The target is a bifunctional adenosylcobinamide kinase/adenosylcobinamide-phosphate guanylyltransferase from Bacillaceae, an enzyme of vitamin B12 biosynthesis.

Target sequence: MHVVIGGAYSGKRQFVRENWESFQLISAYEKKHWDESVTEAVIAYEGFEVWVEELLDNGKSNDEIINWFKQWLNDLDNRNVILIMLEIGKGIVPIEEKNRRLRDIVGWIQQEAVRQADKATSIWHGLAKTMK

The starting design is a 94-residue minibinder: GRLKRVDELLDRIEKLLEERPKENADEILSLHGQAFFILAAMVAEQSEVRETLRRLRRAKRIAIRMKEKGVDIESEIIYLLTKYIEALEAILAQ

Co-folded model of the target and the binder:
Amino acid sequence: MHVVIGGAYSGKRQFVRENWESFQLISAYEKKHWDESVTEAVIAYEGFEVWVEELLDNGKSNDEIINWFKQWLNDLDNRNVILIMLEIGKGIVPIEEKNRRLRDIVGWIQQEAVRQADKATSIWHGLAKTMK
Amino acid sequence: GRLKRVDELLDRIEKLLEERPKENADEILSLHGQAFFILAAMVAEQSEVRETLRRLRRAKRIAIRMKEKGVDIESEIIYLLTKYIEALEAILAQ
């Protein structure tokens, strides 16, 4: 499993296209679900913020969402998986409790993904830096 | 100021989208990124909230048009603009 993490406009998608010739993109931003049918040898997942927000809206606790992510990772075939993770900036202090919970949970799942990854790459202004 | 610069950036993007959007894609993405970071800074500062909000809404509409015209804008940008809009709307509702 490879984690690619970076902020907005950092070049994460370009990095993935440059390093993998062919992959299936499962994007929560395009209304795909984390259990979408796998149709290619390499699969990239993105938009974890959207899936976490959906789980929060359905009344899940922080621990339930964290356990969902752990179990989901455990069930993946990690050899063929890329996790594209948005580093949310510090610019806005969320007023709403849900958005504070969202930021906290997203931070936690990013740390867990990096911990479990075979490789993790941080993208900043189009520059890739190996984290592990 | 900064909002006039955002207006200039967004105006230029709209012209490029009406002409040859795929041939102009790199320039369009660069211009949108510049506008995005100016607006993100203004959101963080909570400066000129009502006017910043108007430009965030415009930047989001333009990002959607970029996708429709085949300019490869990352879907996370639309998500972030939506969250920034919600943040400022919540401030104005207080």
């Amino acid at each position: 499993m490879h984690v690619v993490i970076g902020g907005a406009y950092s070049g994460k998608r370009q990095f993935v296209r440059e390093n993998w010739e062919s992959f299936q993109l499962i994007s929560a931003y395009e209304k795909k679900h984390w259990d979408e049918s796998v149709t290619e040898a390499v699969i990239a997942y993105e938009g974890f913020e959207v899936w976490v927000e959906e789980l929060l809206d359905n009344g899940k606790s922080n621990d339930e969402i964290i356990n969902w992510f752990k179990q989901w990772l455990n069930d993946l075939d990690n050899r063929n998986v890329i996790l594209i993770m948005l580093e949310i900036g510090k610019g806005i202090v969320p007023i709403e409790e849900k958005n504070r919970r969202l930021r906290d949970i997203v931070g936690w799942i990013q740390q867990e993904a990096v911990r479990q990854a075979d490789k993790a790459t941080s993208i900043w202004h189009g520059l890739a830096k190996t984290m592990k | 100021g900064r909002l006039k610069r955002v207006d200039e950036l967004l105006d230029r993007i709209e012209k490029l989208l009406e002409e040859r959007p795929k041939e102009n894609a790199d320039e369009i993405l660069s211009l949108h990124g510049q506008a995005f970071f100016i607006l993100a800074a203004m959101v963080a500062e909570q400066s000129e909230v009502r006017e910043t909000l108007r430009r965030l809404r415009r930047a989001k509409r333009i990002a959607i048009r970029m996708k429709e015209k085949g300019v490869d804008i990352e879907s996370e940008i639309i998500y972030l603009l939506t969250k920034y809009i919600e943040a400022l709307e919540a401030i104005l509702a207080q």

The site on the target includes a loop bearing A8 and Y9, the nearby basic residues K12, R13 and R17, a patch formed by Y29, E30, E49, V50, E53 and L86, and a loop running from G89 to E96. The binder meets it mainly with helices 2 and 4.

All structures and outcomes here are computed predictions, not measurements. Each candidate carries substitutions in the binder and is compared with the parent, the best design so far.

## Candidate 1: positions 46 and 90

Substituting Q to R at position 46 and A to K at position 90 leaves predicted binding about the same. Neither position holds a steady target contact before or after, so the added charges find no partner.

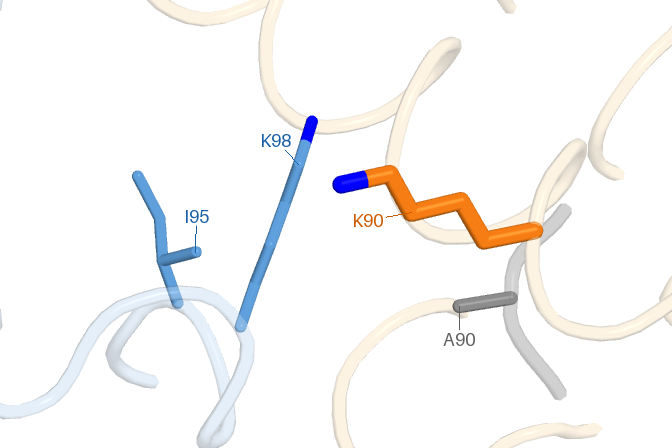
A to K at binder position 90 near target I95 and K98, with the old side chain gray, the new one orange and target residues blue. Throughout, dashed lines are the polar contacts of just the one model drawn; some don't hold up in repeat predictions, and the text doesn't count them.

## Candidate 2: positions 33 and 90

With G to E at position 33 and A to K at position 90, the candidate scores level with the parent. E33, in helix 2, rests against target Y9, which glycine only grazed, and binder K90, in helix 4, forms a salt bridge with target E96. However, binder E74 loses its hydrogen bond to the backbone of target R13, perhaps offsetting these additions.

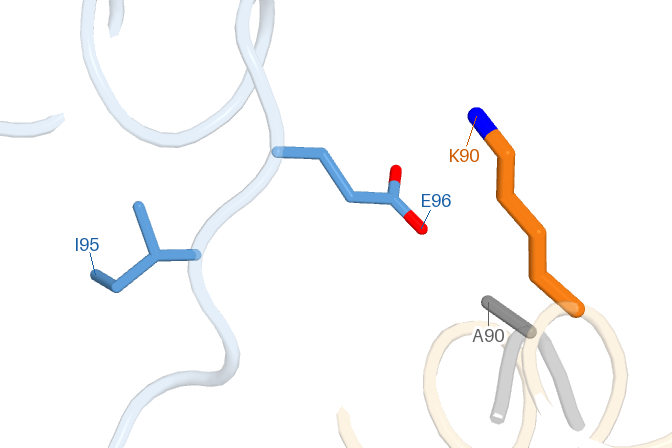
A to K at binder position 90, with target I95 and E96.

## Candidate 3: positions 32 and 33

H to Q at position 32 and G to E at position 33 bring no appreciable predicted change. E33 again lies against target Y9, but Q32 gives up histidine's hydrogen bond to that tyrosine, so one contact may simply replace another.

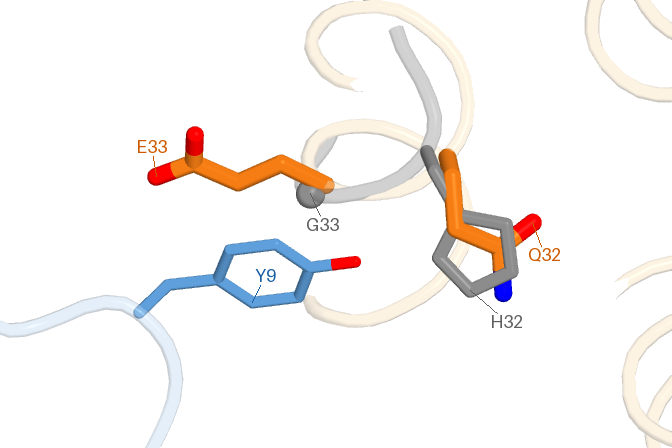
H to Q at position 32 and G to E at position 33, with target Y9.

## Candidate 4: positions 75, 80 and 84

S to A at position 75, L to M at position 80 and Y to I at position 84, all in helix 4, give a predicted loss. Lacking a hydroxyl, A75 cannot keep serine's hydrogen bond to target E30, and I84 loses tyrosine's slight touch on target I92. M80 reaches target A8 as well as L86, apparently without compensating.

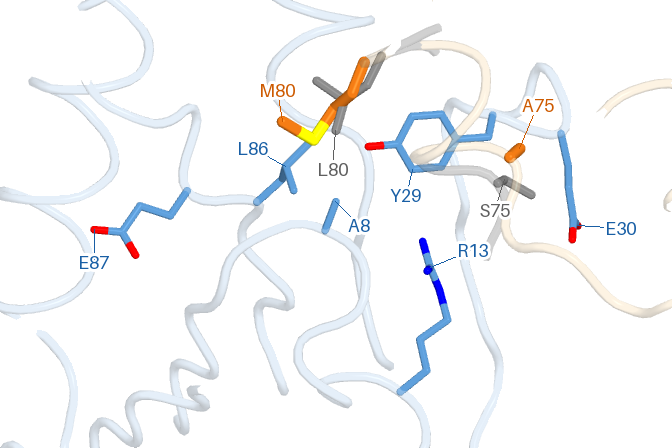
L to M at position 80 and S to A at position 75, with target A8, R13, Y29, E30, L86 and E87.

## Candidate 5: position 46

On its own, Q to R at position 46 is neutral by the score. The arginine sits in a loop and only brushes target V93, a nonpolar residue that offers its charge nothing.

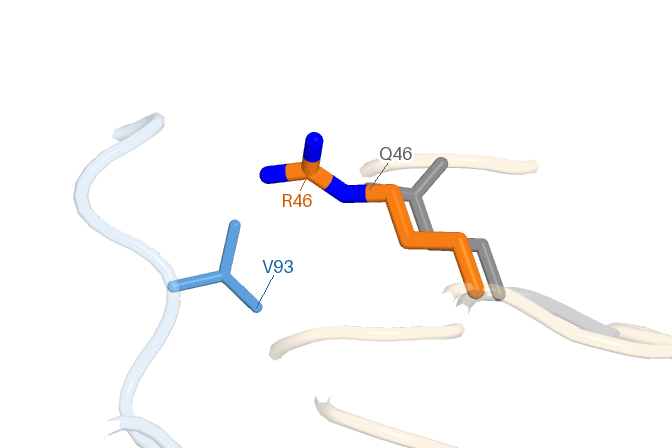
Q to R at position 46, with target V93.

## Candidate 6: position 74

E to D at position 74 is predicted to bind about as tightly as the parent. The shorter loop residue trades a hydrogen bond to the backbone of target R13 for a salt bridge with its side chain. Either acid seems to suit this basic patch.

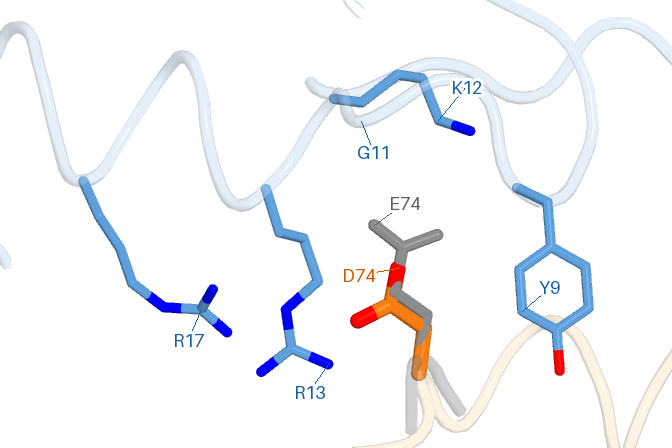
E to D at position 74, with target Y9, G11, K12, R13 and R17.

## Candidate 7: position 40

A to E at position 40 is expected to make a stronger binder. Alanine had no steady contact, whereas glutamate extends from helix 2 to lie against target K90. Binder V43 and A44 also gain contacts with target G91 and K90, respectively. An acid plausibly suits the lysine's positive charge, although no salt bridge is modelled. This candidate becomes the parent.

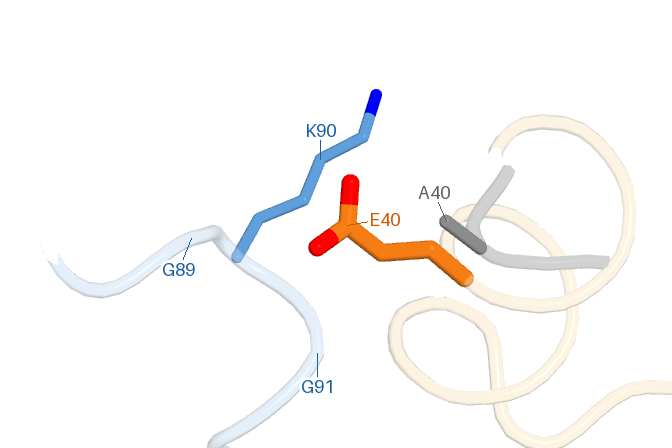
A to E at position 40, with target G89, K90 and G91.

## Candidate 8: positions 29 and 40

The candidate with L to N at position 29 and E to N at position 40 is inferior by the score. Binder position 29 scarcely reaches target Y9 in either form. N40, shorter and uncharged, only skims target K90 and G91, making it the likelier cause.

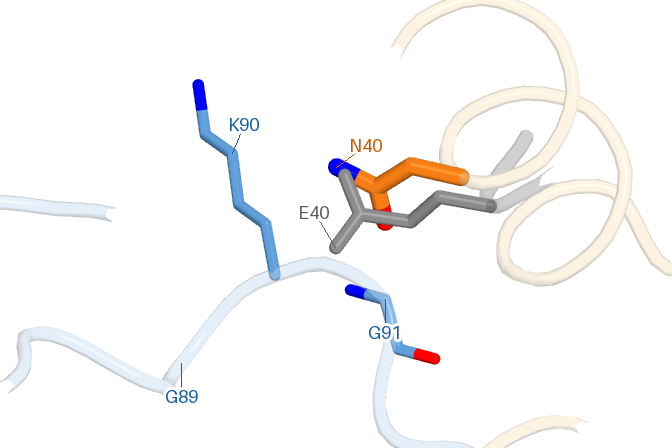
E to N at position 40, with target G89, K90 and G91.

## Candidate 9: positions 36, 41 and 79

F to W at position 36, A to K at position 41 and Y to M at position 79 produce a large predicted loss. W36 keeps phenylalanine's contacts with target A8 and Y9. M79 retains target E49 but loses the ring's packing on Y29 and V50 and the hydroxyl's hydrogen bond to E53. Binder K41 makes no steady contact and may repel target K90, from which binder E40 and A44 withdraw. The individual effects cannot be separated.

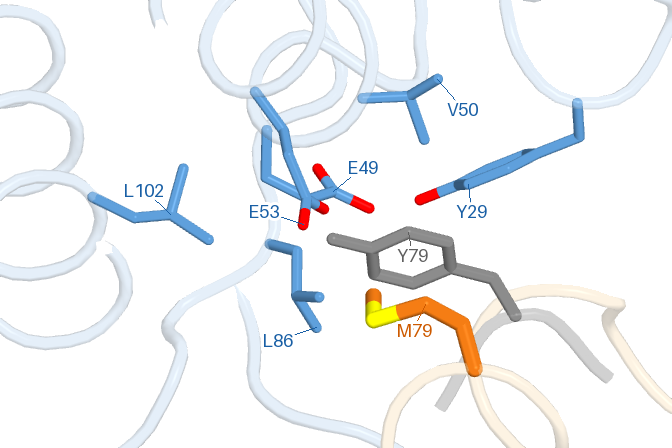
Y to M at position 79, with target Y29, E49, V50, E53, L86 and L102.

## Candidate 10: positions 76 and 80

With E to P at position 76 and L to Y at position 80, the design is predicted to bind far more weakly. Proline removes the salt bridge to target K12 and may distort helix 4. Y80 adds a hydrogen bond to target E49 and packing on I92, but binder Y79 loses its contact with E49, suggesting that the larger ring displaces its neighbor.

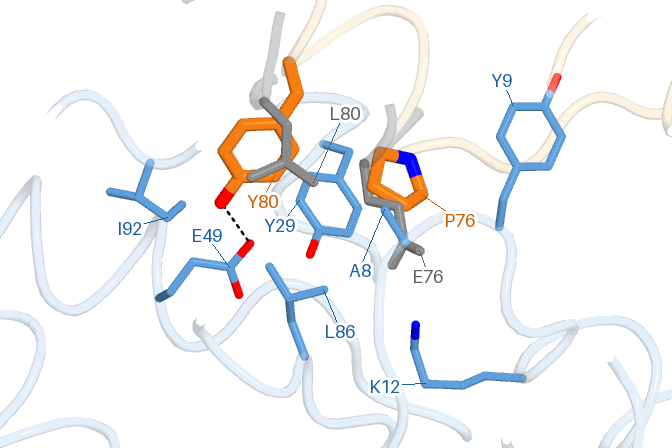
L to Y at position 80 and E to P at position 76, with target A8, Y9, K12, Y29, E49, L86 and I92.

## Candidate 11: positions 33 and 90

G to E at position 33 and A to K at position 90, now made alongside E40, yield a predicted gain. As in candidate 2, E33 meets target Y9 and binder K90 pairs with target E96. This time binder F37 also gains target A8, and E40 gains target G91. The pair's value appears to depend on how helix 2 is already seated. Both substitutions are carried forward.

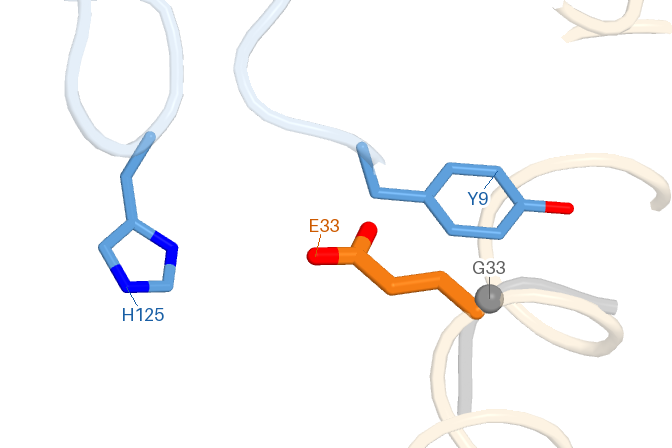
G to E at position 33, with target Y9 and H125.

## Candidate 12: positions 29, 32 and 40

L to I at position 29, H to I at position 32 and E to N at position 40 make a candidate that is far inferior by the score. It cannot be placed reliably on the target, so its contacts are unknown. Isoleucine cannot supply H32's hydrogen bond to target Y9, and asparagine lacks E40's reach and charge, so helix 2 may lose two supports at once.

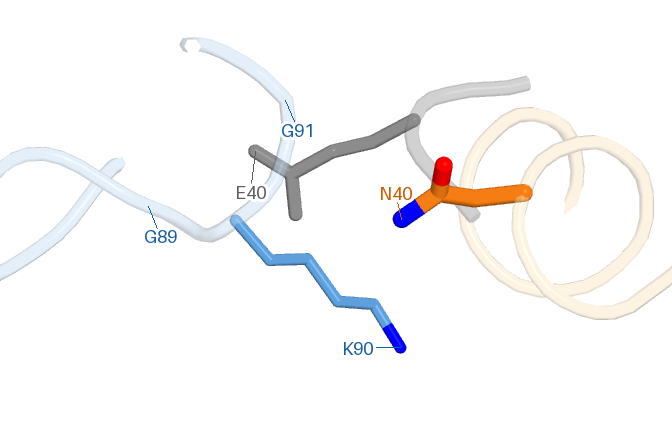
E to N at position 40, with the candidate laid onto the parent's pose beside target G89, K90 and G91.

## Candidate 13: position 57

Predicted binding is essentially unchanged by R to K at position 57. This helix 3 position keeps its charge and has no steady target contact with either residue.

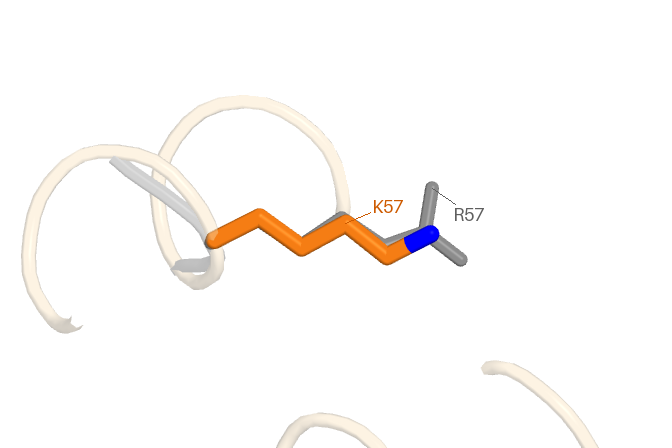
R to K at position 57, with no target residue close enough to draw.

## Candidate 14: positions 41, 48 and 87

A to S at position 41, E to D at position 48 and A to F at position 87 give a design predicted to bind more tightly. The S41 hydroxyl hydrogen-bonds to target K90, which alanine hardly reached. F87 projects from helix 4 onto target V93, adding a nonpolar contact. Loop position 48 stays clear of the target. The first and last substitutions probably matter most, though neither is tested alone. All three pass into the new parent.

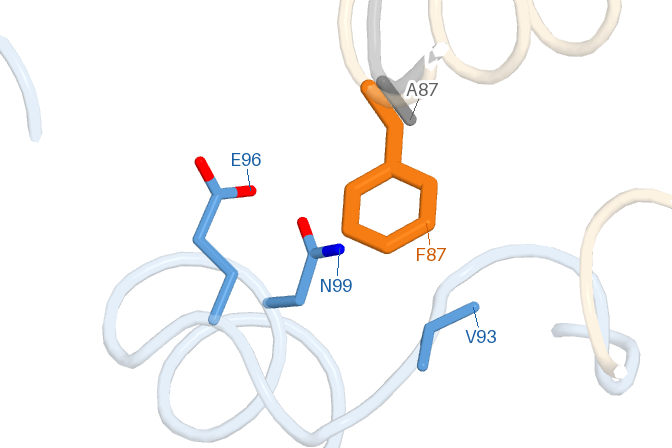
A to F at position 87, with target V93, E96 and N99.

## Candidate 15: position 40

E to Q at position 40 is expected to make a much weaker binder. Q40 loses the contacts with target K90 and G91, and binder S41 and V43 also let go of that loop. Because glutamine is nearly the same size as glutamate, this single substitution suggests that the negative charge helps seat helix 2.

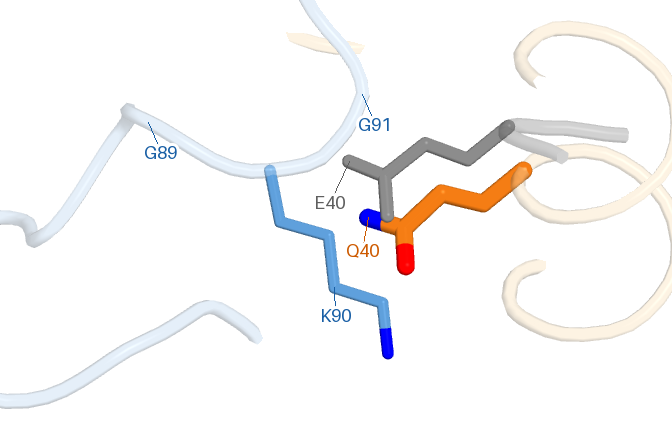
E to Q at position 40, with target G89, K90 and G91.

## Candidate 16: positions 33, 77 and 79

A large predicted loss follows E to Q at position 33, I to T at position 77 and Y to H at position 79. Q33 stays on target Y9 and adds a hydrogen bond to its backbone, but the smaller, polar T77 loses target A8. H79 keeps target Y29 and V50 while losing E49 and the hydrogen bond to E53. Binder E40 and S41 also release target K90, so no one substitution can be singled out.

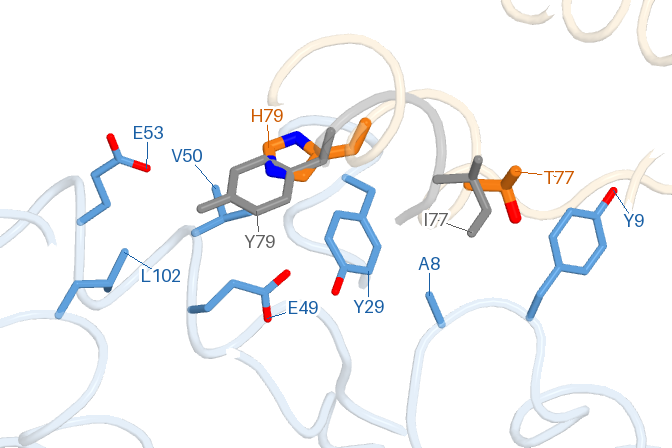
Y to H at position 79 and I to T at position 77, with target A8, Y9, Y29, E49, V50, E53 and L102.

## The resulting design

Candidate 14 is the best overall, with a confidently modelled interface and far stronger predicted binding than the start. It carries the new binder residues E33, E40, S41, D48, F87 and K90.

Final sequence: GRLKRVDELLDRIEKLLEERPKENADEILSLHEQAFFILESMVAEQSDVRETLRRLRRAKRIAIRMKEKGVDIESEIIYLLTKYIEFLEKILAQ

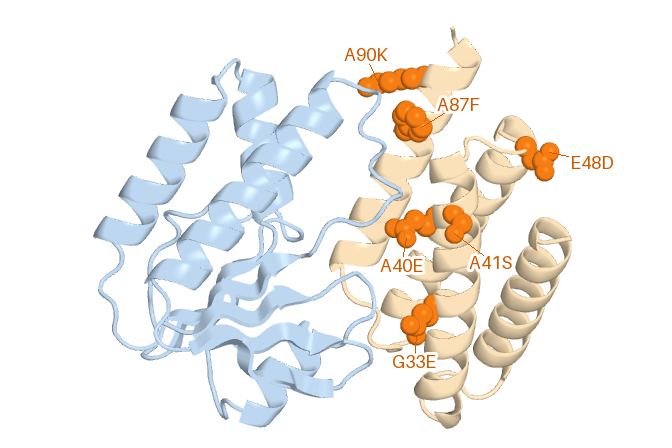
The final complex, with the target pale blue, the binder pale orange and side chains that differ from the start as orange spheres.

On helix 2, the predictions most clearly favor glutamate at position 40, facing target K90 and G91, with a small hydrogen-bonding residue at 41. Around target A8 and Y9, they favor binder H32 and E33 together with the nonpolar F36, F37 and I77.

On helix 4, they favor an acid at 76 for target K12, tyrosine at 79 to cover target Y29, E49 and V50 and hydrogen-bond to E53, and leucine at 80 against target L86. An aromatic ring at 87 suits target V93, and lysines at 83 and 90 pair with target E53 and E96. Either acid serves at loop position 74.

The predictions disfavor amides at position 40. On weaker evidence from combined substitutions, they also disfavor lysine at 41, proline at 76, threonine at 77, replacing the tyrosine at 79 and a bulky ring at 80. Changes at 46 and 57, on or beyond the edge of the interface, offer no predicted benefit.